Substitutions in a nanobody directed at a carboxymuconolactone decarboxylase-like protein

The target is a carboxymuconolactone decarboxylase-like domain-containing protein.

Target sequence: MSNRIDYTKVSPDIYKAFGAVHASIHKSGLPKQLVDLVYLRVSQINGCAFCIDMHSRDLLNNGLAVDKLVLVPVWHDAGAVFSARERSALAWAEVVTRVADTGVPDTAYDAVATEFSDKEVADLTYAIGLMNAFNRLGVSFRVPPAAAAAAHA

Starting nanobody, numbered sequentially like the target: QVKLEESGGGSVQTGGSLRLTCAASGRTFMLIKKGWFRQAPGKEREFVSGINMFGDTTGYADSVKGRFTISRDNAKNTVDLQMNSLKPEDTAIYYCAAGSGWTSSKSPGKFQYWGQGTQVTVSS

Every structure and binding outcome here comes from computation, not experiment.

The first variant has arginine in place of Gly101 and tyrosine in place of Trp102, both in the nanobody's CDR3 loop. Predicted binding is weaker than for the starting design, which remains the baseline. Gly101 only grazes target Met54 and Asp58, whereas Trp102 lies against target His22, Met54, His55, Met131 and Phe134, hydrogen bonding to His22 and, through its backbone, to Asp58. The variant cannot be placed reliably on the target, and either substitution could be responsible.

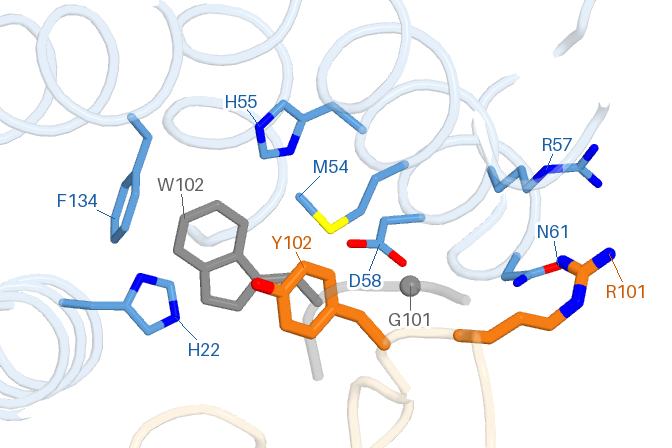
Arg101 and Tyr102 with target His22, Met54, His55 and Asp58, with old side chains gray, new ones orange and target residues blue. Here and below, any dashes link polar atoms that lie close in one sampled model; only those that persist from model to model count as bonds in the text.

Asparagine in place of Gly101, on its own, weakens predicted binding. The glycine's light touch on target Met54 and Asp58 gives way to an uncertain binding position. Glycine may matter because it takes up little room, or because it permits backbone angles that other residues resist.

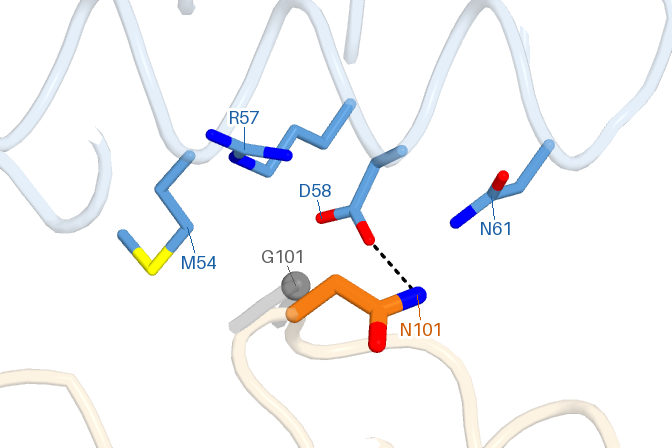
Asparagine in place of Gly101, with target Met54, Arg57 and Asp58.

With leucine in place of CDR3 Gln112, predicted binding is essentially unchanged. The glutamine has no consistent partner, and leucine merely brushes target Arg57 and Ala146. Elsewhere, nanobody Arg27 meets target Pro144, and Trp102 gains target Tyr39 but loses its hydrogen bond to His22. Position 112 appears peripheral, and the baseline keeps glutamine.

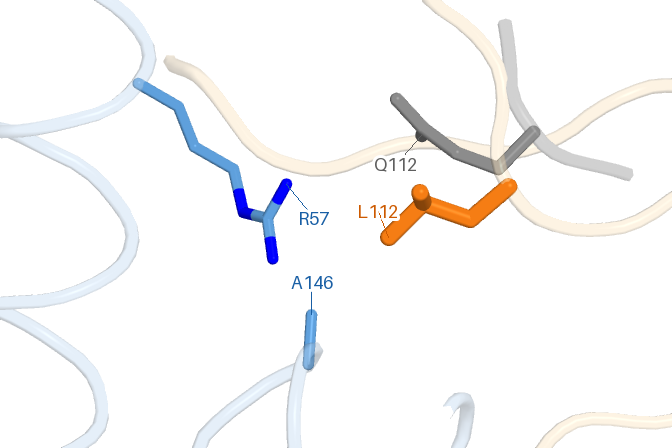
Leucine in place of Gln112, with target Arg57 and Ala146.

Glutamate in place of CDR3 Thr103 leaves predicted binding about level. Threonine sits at the edge of target Lys32 and Asp58, and glutamate at the edge of His26 and Lys32. An acid could pair with that lysine, but no salt bridge appears. The substitution is not kept.

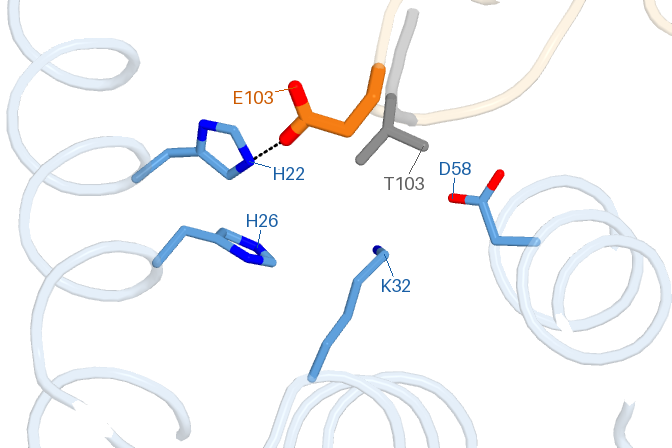
Glutamate in place of Thr103, with target His26, Lys32 and Asp58.

Valine in place of CDR1 Arg27, together with tyrosine in place of Gly101, gives weaker predicted binding. Arg27 has no regular contact to lose in this baseline, Gly101 has only faint ones, and the variant finds no dependable position. The asparagine result casts suspicion on the tyrosine, although the two effects cannot be separated.

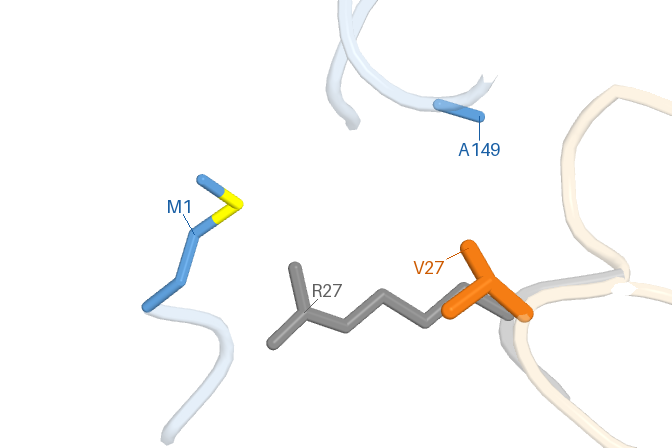
Valine in place of Arg27, with target Met1 and Ala149.

Arginine in place of Trp102 makes predicted binding weaker, and the model no longer settles on a complex. Tryptophan offers a broad, flat ring to the target's histidines, methionines and Phe134. A flexible, charged side chain is probably a poor match for that largely aromatic and nonpolar surface.

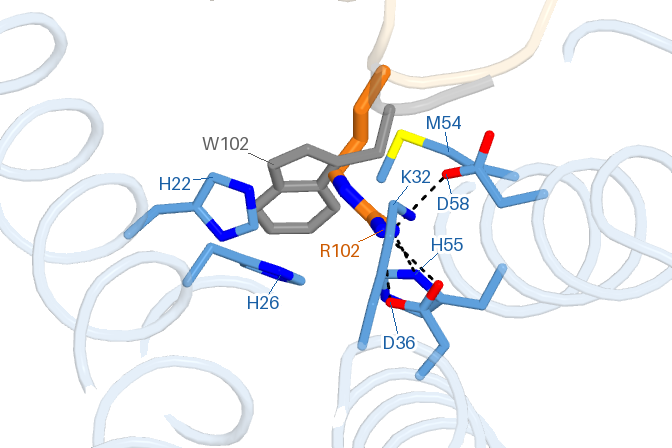
Arginine in place of Trp102, with target His22, Met54, His55 and Asp58.

The next variant has tyrosine in place of CDR2 Phe54 and arginine in place of CDR3 Lys110. Its predicted binding is weaker. In the baseline, Phe54 rests against target Tyr15, Gly19, His22 and Phe134, and Lys110 against target Asn61. Both substitutions look conservative, yet the docking becomes uncertain, and this pair alone cannot show why.

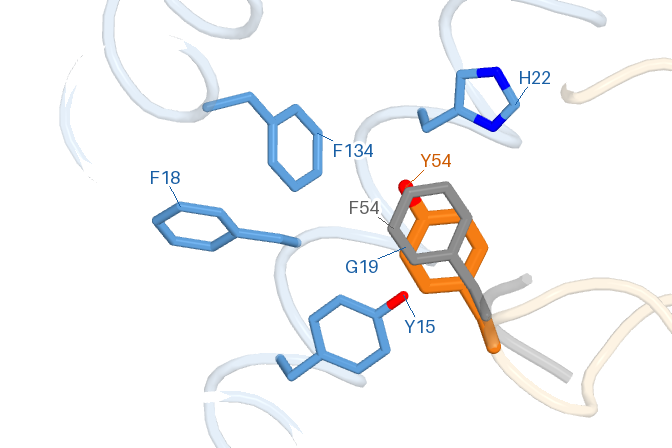
Tyrosine in place of Phe54, with target Tyr15, Gly19, His22 and Phe134.

Predicted binding with arginine in place of CDR1 Phe29 is weaker. The phenylalanine contacts target Asp6, Val143 and Pro144, while the arginine variant has no trustworthy placement. Any attraction to the aspartate seemingly fails to make up for the ring lost beside valine and proline.

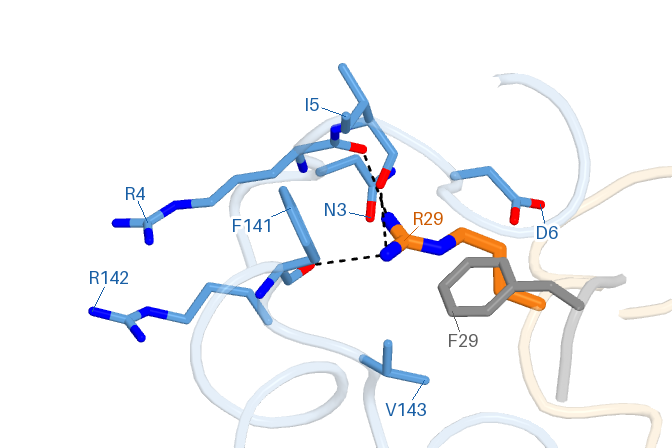
Arginine in place of Phe29, with target Asp6 and Val143.

Leucine in place of Gly101 weakens predicted binding and leaves the complex poorly defined. Polar and nonpolar side chains have now each failed here beside target Met54 and Asp58, which suggests a constraint of space or loop shape more than of polarity.

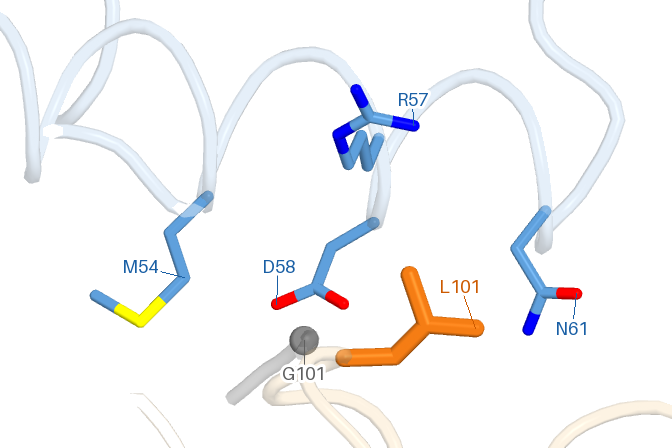
Leucine in place of Gly101, with target Met54, Arg57 and Asp58.

With leucine in place of CDR1 Ile32, predicted binding is much stronger. Isoleucine contacts target Phe50 and Met54, whereas leucine contacts Phe50 and Ala146, and the nanobody shifts on the target. Its Arg27 now hydrogen bonds to the backbone of target Arg4 and Ile5, and its framework Lys3 reaches target Ala150. Meanwhile nanobody Phe29 leaves target Asp6 and Val143, and Met30 leaves target Pro144. Leucine has the same size as isoleucine but branches farther from the backbone, which may allow this new seating. The variant becomes the baseline.

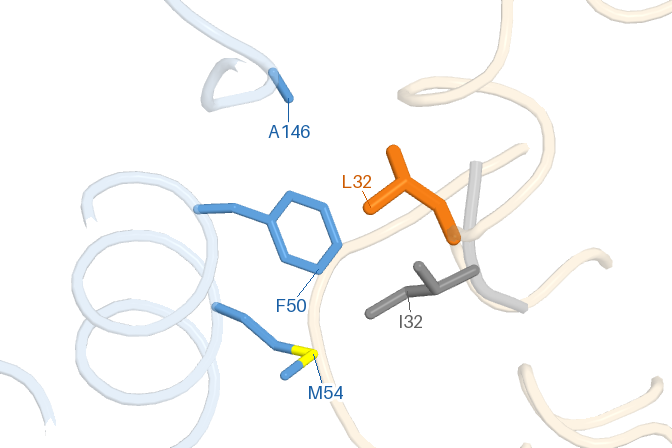
Leucine in place of Ile32, with target Phe50, Met54 and Ala146.

Tyrosine in place of Phe54, now tested alone, makes predicted binding much weaker. The phenylalanine's fit against target Tyr15, Gly19, His22 and Phe134 is replaced by no reliable arrangement. Tyrosine adds only a hydroxyl, so the site probably lacks either room or a hydrogen bond partner for it.

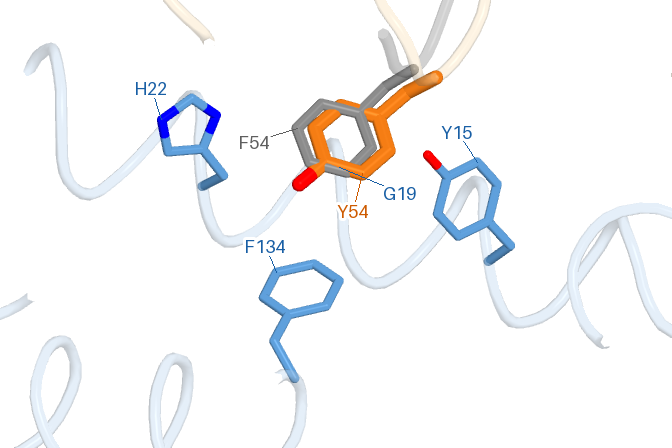
Tyrosine in place of Phe54, with target Tyr15, Gly19, His22 and Phe134.

Isoleucine in place of CDR3 Ser100 strengthens predicted binding. Serine lies against target Met54 and Arg57, and isoleucine keeps these while reaching Asp53 and Ala146. The larger nonpolar side chain plausibly fills space that serine leaves open. Among other adjustments, nanobody Leu32 meets target Met54 and Thr103 hydrogen bonds to target Lys32, while Lys110 loses a hydrogen bond to the backbone of target Asn61. Ile100 joins Leu32 in the baseline.

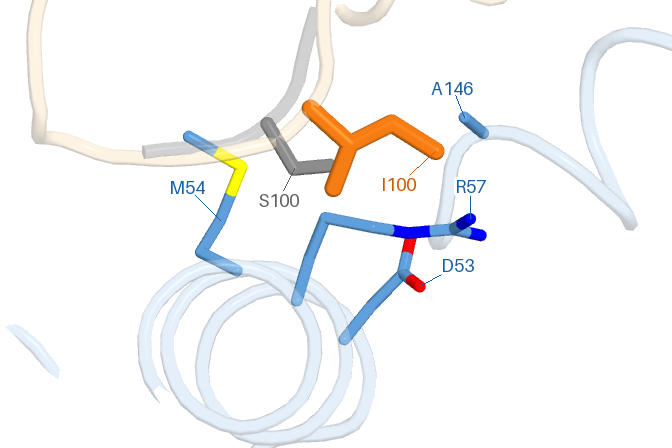
Isoleucine in place of Ser100, with target Asp53, Met54, Arg57 and Ala146.

Isoleucine in place of Phe54 yields weaker predicted binding. It retains target Tyr15, Gly19 and His22 but misses Phe134, and neighboring nanobody Met53 loses its backbone hydrogen bond to target Tyr15. Taken with the tyrosine result, this suggests that the site needs the reach of an aromatic ring without a polar tip.

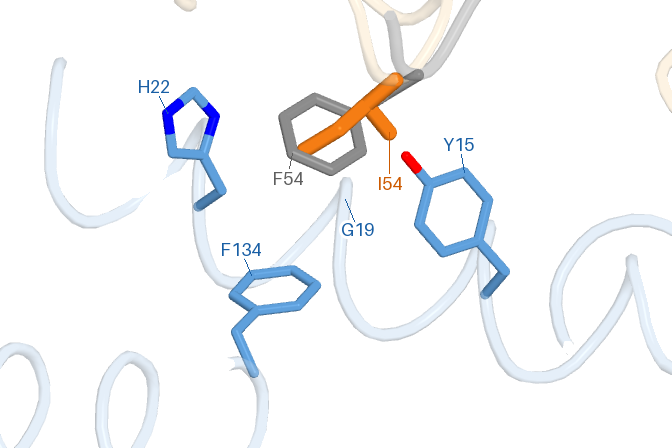
Isoleucine in place of Phe54, with target Tyr15, Gly19, His22 and Phe134.

When glycine stands in place of CDR1 Thr28, predicted binding is far weaker. Threonine hydrogen bonds to the backbone of target Pro144 and nestles against Ala146 and Ala149, while glycine makes no lasting contact. Nanobody Lys3, Arg27 and Phe29 also lose contacts, although Met53 and Tyr113 gain some. Threonine probably helps hold CDR1 against the target's C-terminal region, and it stays.

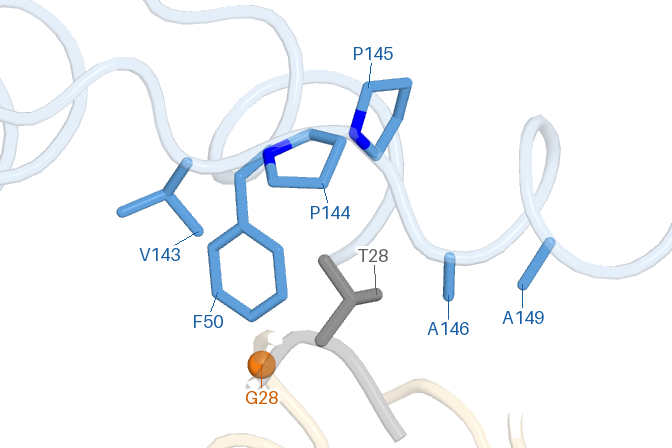
Glycine in place of Thr28, with target Pro144, Ala146 and Ala149.

A variant with serine in place of both CDR2 Met53 and CDR3 Thr103 has stronger predicted binding. Ser53 gives up methionine's contact with target Phe50 but preserves the backbone hydrogen bond to Tyr15. Ser103 makes less close contact with target Lys32, keeps the hydrogen bonds to Lys32 and Asp58, and adds a side-chain bond to Asp58. Nearby, nanobody Phe54 loses contact with target His22. The added bond may help, but neither substitution is tested alone, and both enter the baseline.

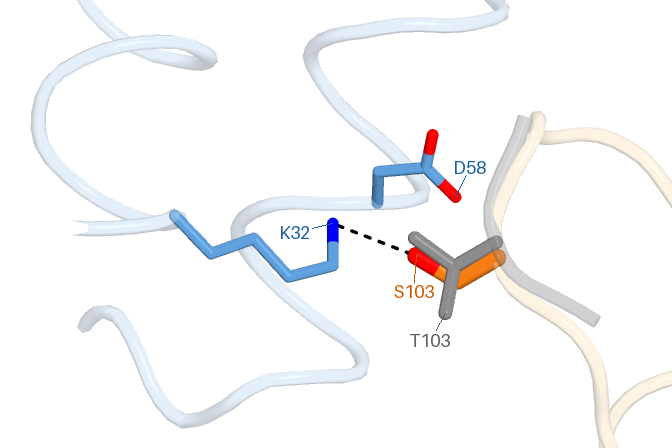
Serine in place of Thr103, with target Lys32 and Asp58.

Isoleucine in place of Phe29 and phenylalanine in place of Leu32 together make predicted binding much weaker. Phe29, which by now lies on target Ala149 and Ala150, becomes a residue with no stable partner. Position 32 trades firm contact with target Met54 for glancing contact with Phe50 and Ala146. Despite gains elsewhere, nanobody Arg27 also loses its hydrogen bond to the backbone of target Ile5. Either substitution might unseat CDR1, and neither is kept.

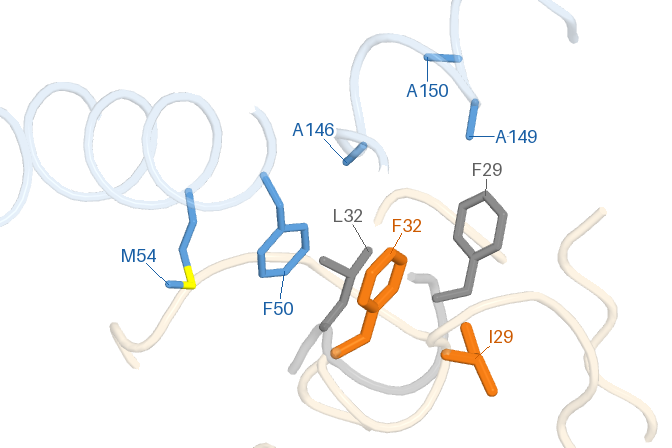
Isoleucine in place of Phe29 and phenylalanine in place of Leu32, with target Phe50, Met54, Ala149 and Ala150.

With arginine in place of Gly101 and histidine in place of CDR3 Tyr113, predicted binding is far weaker. In the baseline, Gly101 skims target Met54 and Asp58, and Tyr113 covers target Ala146 and Ala150. The variant's position cannot be determined with confidence. This agrees with the other substitutions of Gly101, although histidine may contribute.

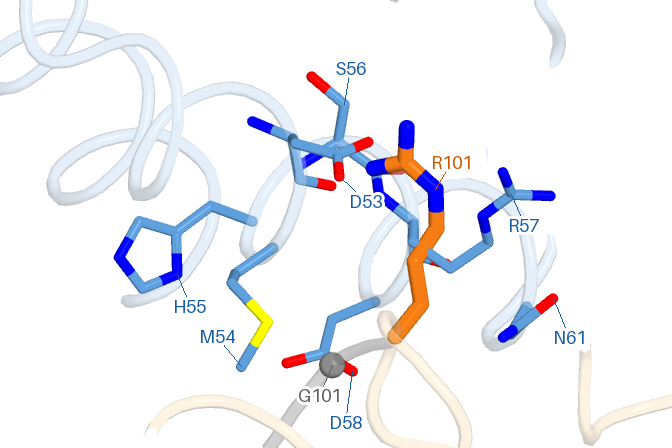
Arginine in place of Gly101, overlaid on the baseline's position, with target Met54, Arg57 and Asp58.

The best design overall carries Leu32, Ser53, Ile100 and Ser103. Its interface is modelled with confidence, and its predicted binding is much stronger than that of the starting nanobody.

Final sequence: QVKLEESGGGSVQTGGSLRLTCAASGRTFMLLKKGWFRQAPGKEREFVSGINSFGDTTGYADSVKGRFTISRDNAKNTVDLQMNSLKPEDTAIYYCAAGIGWSSSKSPGKFQYWGQGTQVTVSS

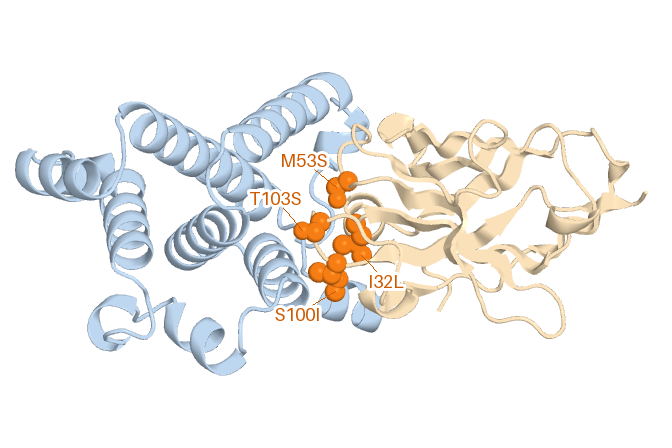
The final complex, with the target pale blue, the nanobody pale orange and side chains that differ from the start as orange spheres.

Against this target, the predictions favor two aromatic anchors on the nanobody: tryptophan at 102 against target His22, Tyr39, His55, Met131 and Phe134, and phenylalanine at 54 against target Tyr15, Gly19 and Phe134. They favor aliphatic side chains around target Met54, with leucine at 32 and isoleucine at 100, and glycine at 101. In CDR1, threonine at 28 and phenylalanine at 29 suit the target's alanine-rich C-terminal region, while Arg27 bonds to the target's backbone. Serines at 53 and 103 are favored as a pair, the latter bonding to target Lys32 and Asp58. The changes to avoid, by the same predictions, are adding a side chain at 101, putting arginine at 29 or 102, removing the side chain at 28, and either adding a hydroxyl to the ring at 54 or exchanging that ring for isoleucine.